# Reading a nanobody interface with a Bacteroides caccae ATPase

A tyrosine set in a loop, close to a second tyrosine on a helix, marks the site studied here. The target is a predicted AAA-ATPase from Bacteroides caccae, possibly just one domain of it, and the binder is a 122-residue nanobody. Structures and outcomes alike are computed, not measured, with each effect judged from a model of the interface.

Target sequence: MEKLEKDWVKYPVLHLDLNTEKYDIPESLENKLNGALVEWEKMYGAESSGKSLAMRFEGIIKRACRQEGQRVVILVEEYDKPMLQAIGDDALQKSFRNTLEAFYGALKS

Starting nanobody: QVQLVESGGGLVQAGGSLRLSCAASGRTDSIAIMGWFRQAPGKERDIVAAITWRGGDTYYADSVKGRFTISRDNAKNTVYLQMNSLKPEDTAVYYCNAMSFYHDTAKWEDSWGQGTQVTVSS

A model of the two together, with the target as the first chain:
């Protein structure tokens, strides 16, 4: 008997890389996050309009888990990039902190 | 949490150099950015320089560009500020800062050292 029943567990991966953008206004981070959500919604469906970035992310995760029948791996790279770019601008830094906290909060739901 | 201990401050003549060190301990795996801020008497605490923990990207305030260099040694959980061509206006208490993101709570947290005095005499 071959080892066909010992298939490795393949986790679906939601990958976001924040390294590739210039983050100089609140909209720049939000637009990058929205772009990722749009791509993931093409794969896992979308909910009603009017939801926040965090609510959309949570819905994507739940739908991906249902479709794949297992947990989803979330890989977010270079989240320190927007924070460094905002370090001399307290208002922008606070905005980016709030946005990232809200977005990542979906992972704790 | 993250604890920070600065060292290397002191009194130096204008044109001289100092090297500050900041050792981090605790949940150092959560550090995203380390940096140096300074506060002169009667003024707000201002950013001097910062470095990303993983990528090594740097930021410098205009007032210190070309004179100060921030660097890191991740194996020692330590960040350095090399201060060259010091001027009397660089006189301040220098504070090490770590900006940490804790994935388990999805929260940013700032950690601060106790401060080290740098005095540049004319």
């Amino acid at each position: 008997m071959e080892k066909l029943e010992k298939d490795w567990v393949k986790y679906p991966v939601l990958h976001l890389d924040l390294n590739t953008e210039k983050y100089d206004i609140p909209e720049s981070l939000e637009n990058k996050l929205n772009g990722a959500l749009v791509e993931w919604e093409k794969m896992y469906g979308a909910e009603s309009s009017g939801k926040s970035l965090a609510m959309r992310f949570e819905g994507i995760i739940k739908r991906a888990c249902r479709q794949e029948g297992q947990r989803v791996v979330i890989l977010v790279e270079e989240y320190d990039k927007p924070m460094l770019q905002a370090i001399g601008d307290d208002a922008l830094q606070k905005s980016f902190r709030n946005t990232l906290e809200a977005f990542y909060g979906a992972l704790k739901s | 949490q993250v604890q920070l201990v600065e060292s290397g401050g002191g009194l130096v003549q204008a044109g001289g150099s100092l090297r500050l060190s900041c050792a981090a301990s605790g949940r150092t795996d959560s550090i995203a950015i380390m940096g140096w801020f300074r506060q002169a008497p009667g003024k707000e605490r201002d950013i001097v320089a910062a470095i990303t923990w993983r990528g090594g990207d740097t930021y410098y305030a205009d007032s210190v560009k070309g004179r100060f260099t921030i660097s890191r040694d991740n194996a020692k959980n330590t960040v350095y500020l090399q201060m060259n061509s010091l001027k009397p206006e660089d006189t301040a208490v220098y504070y090490c800062n770590a900006m940490s993101f804790y994935h388990d709570t999805a929260k940013w947290e700032d950690s601060w050292g106790q401060g080290t005095q740098v005095t540049v005499s004319s």

Residues are numbered sequentially along each chain, with no antibody scheme. Each round mutates the running best, initially the starting nanobody, and is compared with it.

## Round 1: Asp110→Tyr

What happens when an aromatic ring replaces this CDR3 acid? Asp110→Tyr is predicted to be neutral. The aspartate forms a salt bridge with the target's Arg97, whereas the tyrosine lies against Arg97 and Gln93 and hydrogen-bonds to both. The binder's Trp108 also loses touch with the target's Leu100. Gains and losses may cancel, and Asp110 stays.

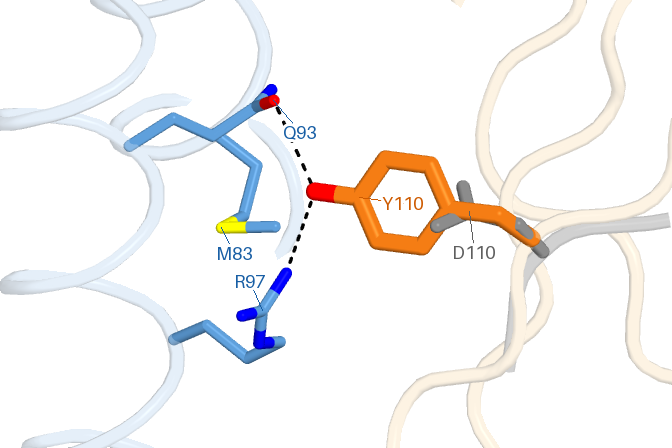
Asp110→Tyr near the target's Met83, Gln93 and Arg97, with the old side chain gray, the new one orange and target residues blue. Only one of the repeated predictions is pictured each time, with dashes for its possible hydrogen bonds; the text goes by what most predictions agree on, which may be fewer bonds.

## Round 2: Lys107→Arg

Does it matter which base occupies this CDR3 position? With Lys107→Arg, predicted affinity is essentially unchanged. The lysine pairs with the target's Glu101, while the arginine only grazes it. That salt bridge therefore seems to contribute little, and the mutation is not kept.

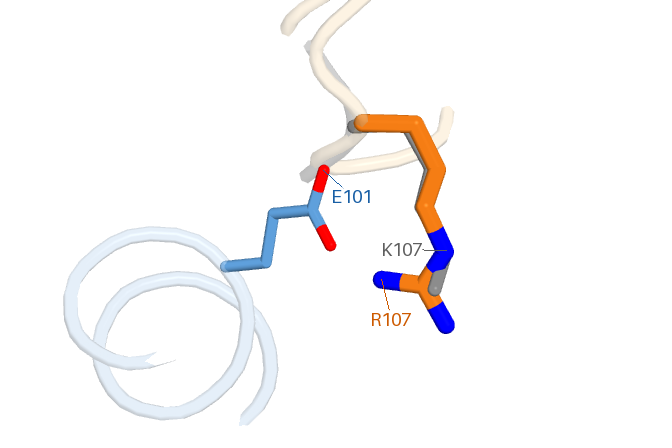
Lys107→Arg beside the target's Glu101.

## Round 3: Ala32→Val

How does a branched side chain fare here in CDR1? Ala32→Val leaves the modelled interaction about as strong as before. Valine rests against the target's Tyr79 and Asp80, which alanine scarcely reaches. However, the binder's Phe101 and Trp108 both lose contact with Tyr79, so packing may simply be redistributed. Alanine remains.

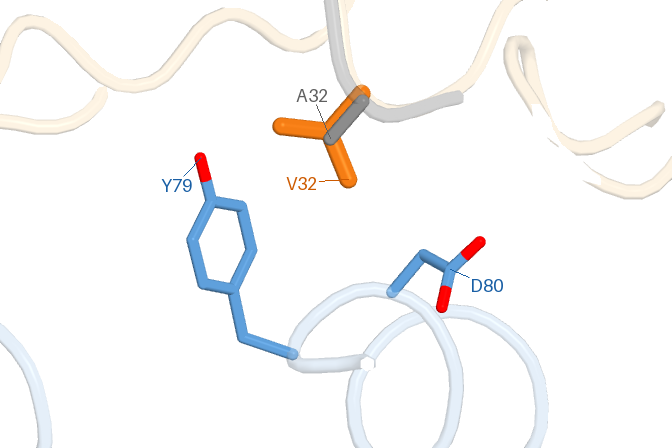
Ala32→Val beside the target's Tyr79 and Asp80.

## Round 4: Asp104→Glu

What does lengthening this CDR3 acid do? Asp104→Glu has no clear effect on predicted binding. The aspartate's link to the target's Lys108 is a backbone hydrogen bond, and the glutamate merely brushes that lysine. The extra reach yields no salt bridge, and the running best stands.

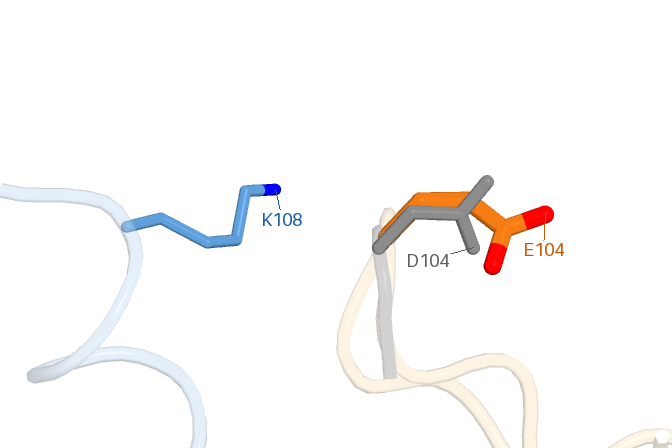
Asp104→Glu beside the target's Lys108.

## Round 5: Ala50→Tyr

How does the interface respond to a much larger residue in CDR2? Ala50→Tyr is predicted to be neutral. Alanine sits at the fringe of the target's Leu84 and Ile87. Tyrosine settles against Ile87, and the binder's Phe101 gains contact with the target's Glu101. There appears to be room for the ring but no reward, so it is dropped.

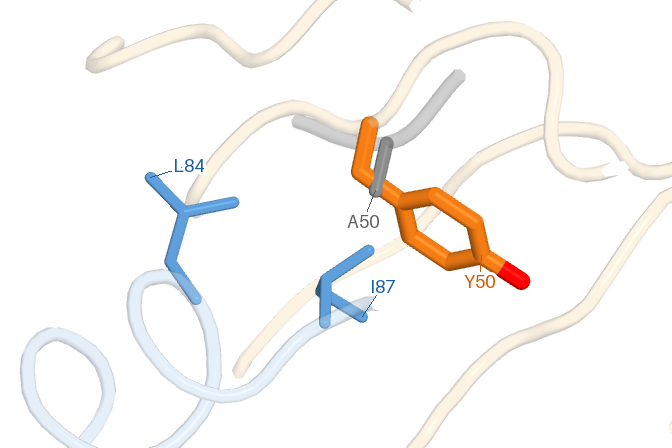
Ala50→Tyr near the target's Leu84 and Ile87.

## Round 6: Arg54→His

What follows when this CDR2 arginine becomes histidine? Predicted affinity holds level with Arg54→His. In this design the arginine only skims the target's Asp80, and histidine makes no lasting contact, so there is probably little to lose. Arg54 stays.

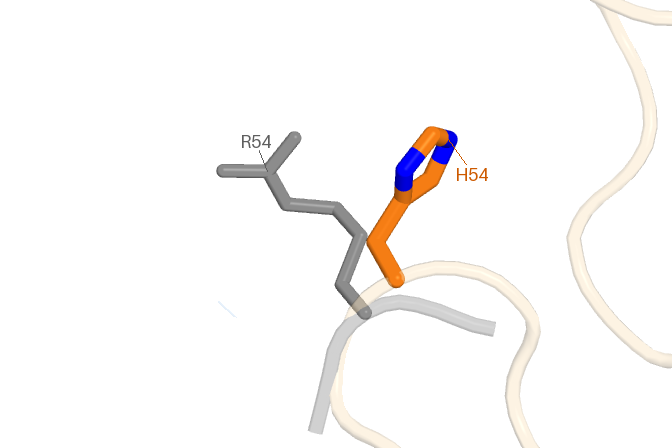
Arg54→His, with no target residue close enough to be drawn.

## Round 7: Ile51→Lys

What does a positive charge do at this CDR2 position? Ile51→Lys is predicted neither to improve nor to impair binding. Isoleucine has no stable contact with the target, and lysine just reaches the target's Leu84. The position seems peripheral, and the starting nanobody remains the running best.

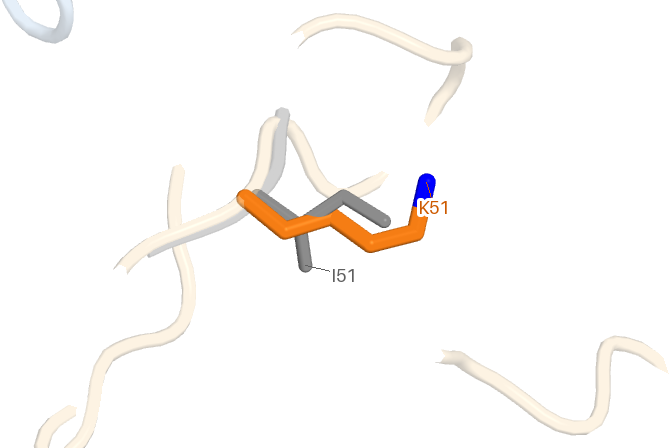
Ile51→Lys, with no target residue near enough to appear.

## Round 8: His103→Phe

What comes of exchanging one CDR3 ring for another? His103→Phe is predicted to improve binding. Both rings lie against the target's Tyr79 and Tyr104, but the nonpolar phenylalanine plausibly suits these aromatic neighbours better than a polar imidazole does.

Elsewhere, the binder's Ala32 gains contact with Tyr79 as its Phe101 loses it. Its Ala106 meets the target's Lys108, and its Asp57 approaches the like-charged Glu78 of the target. Phe103 enters the running best.

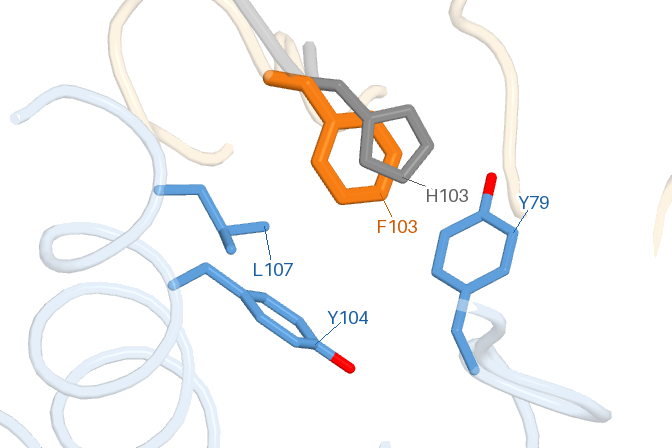
His103→Phe among the target's Tyr79, Tyr104 and Leu107.

## Round 9: Ile33→Tyr and Asp104→Asn

How do a CDR1 ring and a CDR3 amide fare together? With Ile33→Tyr and Asp104→Asn, the modelled interaction gets stronger. Isoleucine touches the target's Asp80, Met83 and Leu84, while tyrosine covers Leu84 and Ile87 and hydrogen-bonds to Gln93. The binder's residue 104 only grazes the target's Lys108 in either form.

Neighbouring contacts shift too. The binder's Arg54 now forms a salt bridge with Asp80, its Ala32 moves from Tyr79 to Asp80, and its Ala50 takes over from Ile47 against Ile87. This round alone cannot divide the credit, and both mutations are carried forward.

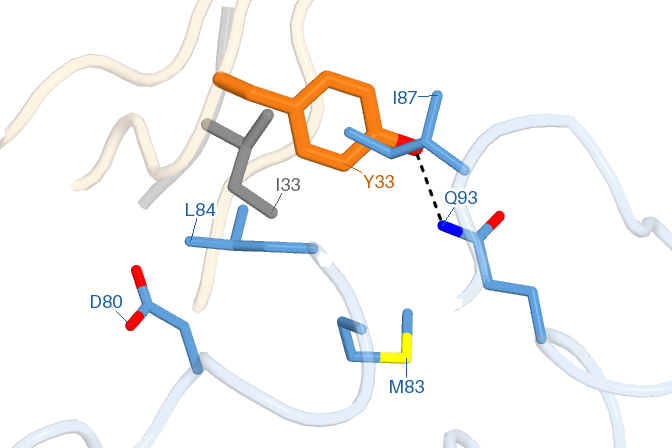
Ile33→Tyr among the target's Asp80, Met83, Leu84, Ile87 and Gln93.

## Round 10: Arg54→Tyr

What does tyrosine do in place of the CDR2 arginine? Arg54→Tyr is predicted to be deleterious. The salt bridge to the target's Asp80 disappears and tyrosine finds no steady partner, although the binder's Ile47 gains contact with the target's Ile87 and Gly88. Histidine was tolerated here before that bridge had formed, which suggests that the arginine matters once it is positioned to pair. Arg54 is retained.

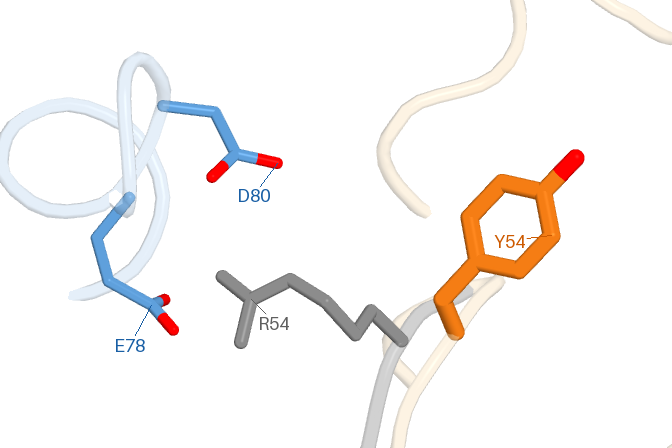
Arg54→Tyr near the target's Glu78 and Asp80.

## Round 11: Phe103→Trp

What is the effect of enlarging this CDR3 ring? Predicted affinity increases with Phe103→Trp. In the running best, phenylalanine rests only on the target's Tyr79, whereas tryptophan spans Tyr79, Tyr104 and Leu107. The broader indole probably buries more of this hydrophobic patch. Trp103 is carried forward.

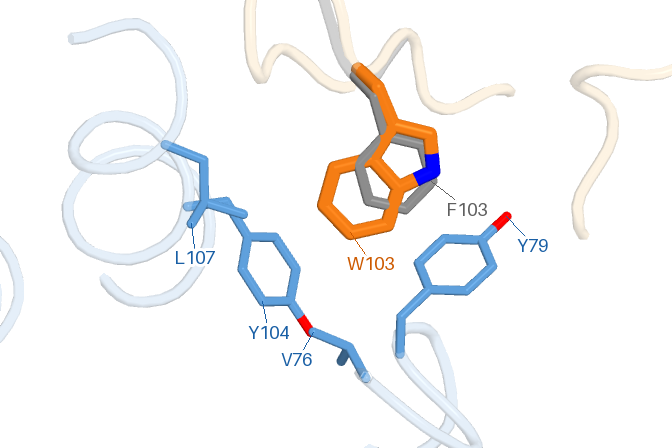
Phe103→Trp among the target's Val76, Tyr79, Tyr104 and Leu107.

## Round 12: Trp103→His and Thr105→Ile

What happens when one CDR3 residue shrinks and another turns hydrophobic? Trp103→His with Thr105→Ile is predicted to impair binding severely. Histidine keeps none of tryptophan's contacts with the target's Tyr79, Tyr104 and Leu107, and isoleucine, like threonine, hardly meets the target's Lys108. Packing around the target's Met83, Ile87 and Gly88 also shifts. The uncovered aromatic patch is the likelier cause, though the mutations are not tested apart. Neither is kept.

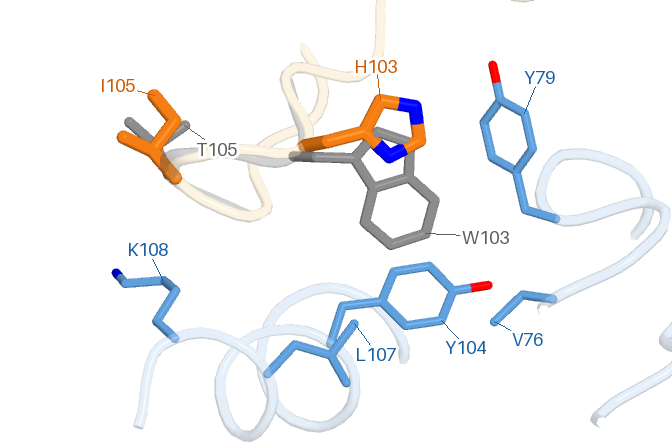
Trp103→His and Thr105→Ile near the target's Val76, Tyr79, Tyr104, Leu107 and Lys108.

## Round 13: Trp103→His and Asn104→Glu

How does the same histidine fare beside an acid? With Trp103→His and Asn104→Glu, the modelled interaction gets far weaker. Histidine holds only the target's Tyr79, and glutamate loses asparagine's faint contact with the target's Lys108. The binder's Lys107 also gives up its salt bridge to the target's Glu101, and its Ala32 leaves Asp80. Both large drops share the loss of tryptophan, which points to it without proving the case. The running best is unchanged.

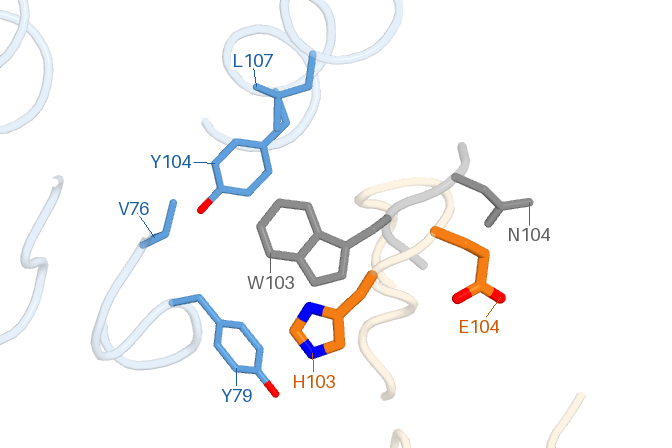
Trp103→His and Asn104→Glu near the target's Val76, Tyr79, Tyr104 and Leu107.

## Round 14: Phe101→Tyr

What does an added hydroxyl do on this CDR3 ring? Predicted affinity decreases with Phe101→Tyr. Either ring contacts the target's Tyr79 and Tyr104, so the direct contacts do not explain the result. The binder's Ala106 loses its packing against Tyr104, as does its Lys107 against the target's Glu101, hinting that the hydroxyl nudges the loop. Phe101 stays.

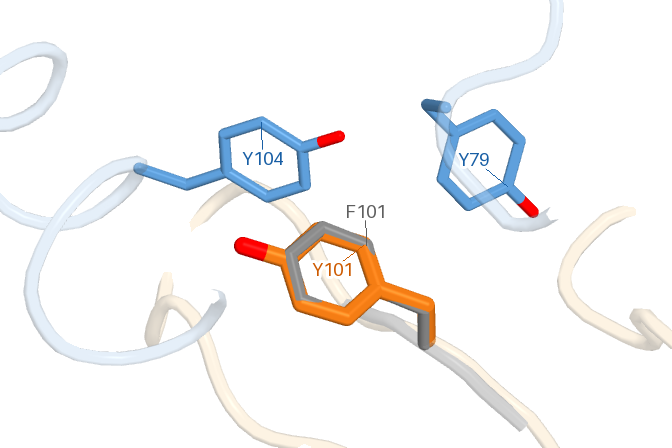
Phe101→Tyr beside the target's Tyr79 and Tyr104.

## Round 15: Asn104→Arg

How is a positive charge received at this CDR3 position? Asn104→Arg is predicted to be neutral. Both side chains only brush the target's Lys108, while the binder's Trp103 picks up contact with the target's Val76. The position seems too loosely engaged for charge to matter much, and asparagine remains.

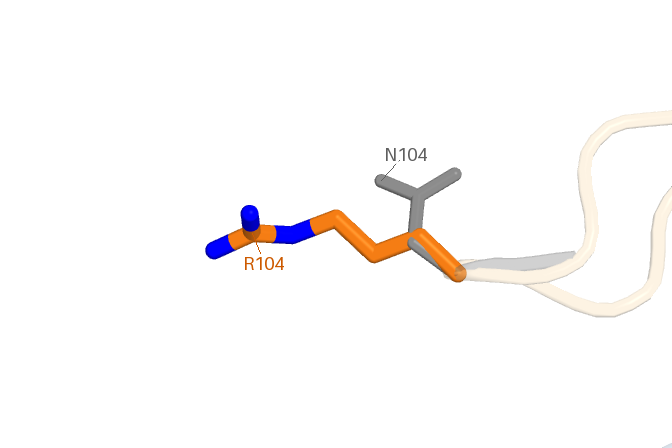
Asn104→Arg, with no target residue within drawing range.

## Round 16: Tyr33→Ile

What happens when CDR1 returns to its original residue? Tyr33→Ile is predicted to impair binding. Isoleucine regains the target's Asp80 and Met83 but gives up Ile87 and the hydrogen bond to Gln93. The binder's Trp108 also loses a backbone hydrogen bond to the target's Arg97, and its Asp57 again nears the target's Glu78.

This reversal isolates Tyr33 and supports its role in the round 9 gain, probably through its combination of ring and hydroxyl. Tyrosine is kept.

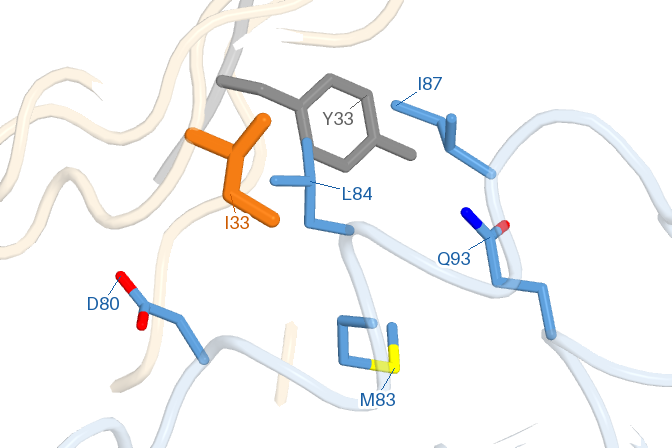
Tyr33→Ile among the target's Asp80, Met83, Leu84, Ile87 and Gln93.

## Round 17: Ala50→Pro and Asn104→Ser

How do a CDR2 proline and a CDR3 serine fare together? The pair Ala50→Pro and Asn104→Ser is predicted to be deleterious. Proline touches the target's Ile87 as alanine does, and serine stays at the edge of the target's Lys108. The only contact lost is between the binder's Tyr59 and the target's Gly88, so the contacts explain little. Proline may strain the backbone, but its effect is not isolated. Both mutations are discarded.

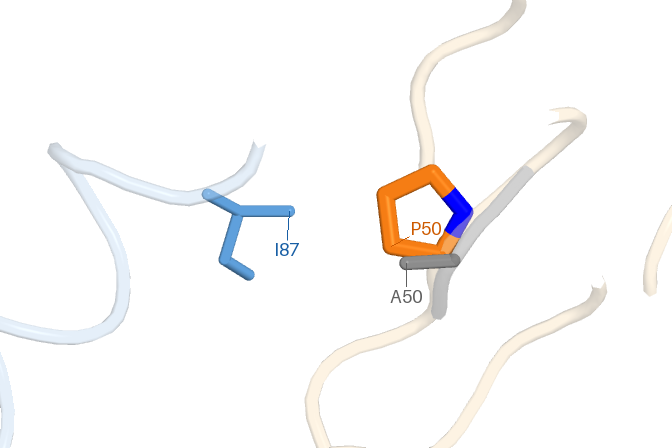
Ala50→Pro beside the target's Ile87.

## The overall best design

The best design comes from round 11 and differs from the start by Ile33→Tyr, His103→Trp and Asp104→Asn. It is predicted to bind far more strongly than the starting nanobody, and its interface is modelled with confidence.

Final nanobody: QVQLVESGGGLVQAGGSLRLSCAASGRTDSIAYMGWFRQAPGKERDIVAAITWRGGDTYYADSVKGRFTISRDNAKNTVYLQMNSLKPEDTAVYYCNAMSFYWNTAKWEDSWGQGTQVTVSS

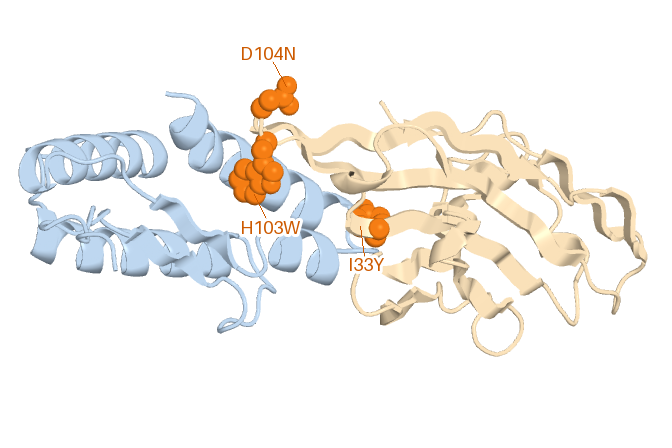
The whole final complex, with the target pale blue, the binder pale orange and side chains that differ from the start as orange spheres.

## What this target wants from a binder

The predictions favor large aromatic side chains on two patches. At the target's Tyr79, Tyr104 and Leu107, binder position 103 does best with tryptophan, then phenylalanine, then histidine, while binder position 101 prefers phenylalanine to tyrosine. At the target's Leu84 and Ile87, binder position 33 favors a tyrosine that also hydrogen-bonds to Gln93. The binder's Trp108 lies against the target's Tyr79, Met83, Arg97 and Glu101, but its importance is untested.

Among the charged residues, the predictions favor keeping the binder's Arg54 once it pairs with the target's Asp80. The salt bridges from binder positions 107 and 110 appear replaceable in the starting design, and position 104 tolerates both glutamate and arginine as single mutations. Extra bulk at positions 32 and 50 brings no predicted gain.

The changes to avoid, by these predictions, are shrinking Trp103 or Tyr33, adding a hydroxyl to Phe101, breaking the established Arg54 salt bridge, and combining Pro50 with Ser104.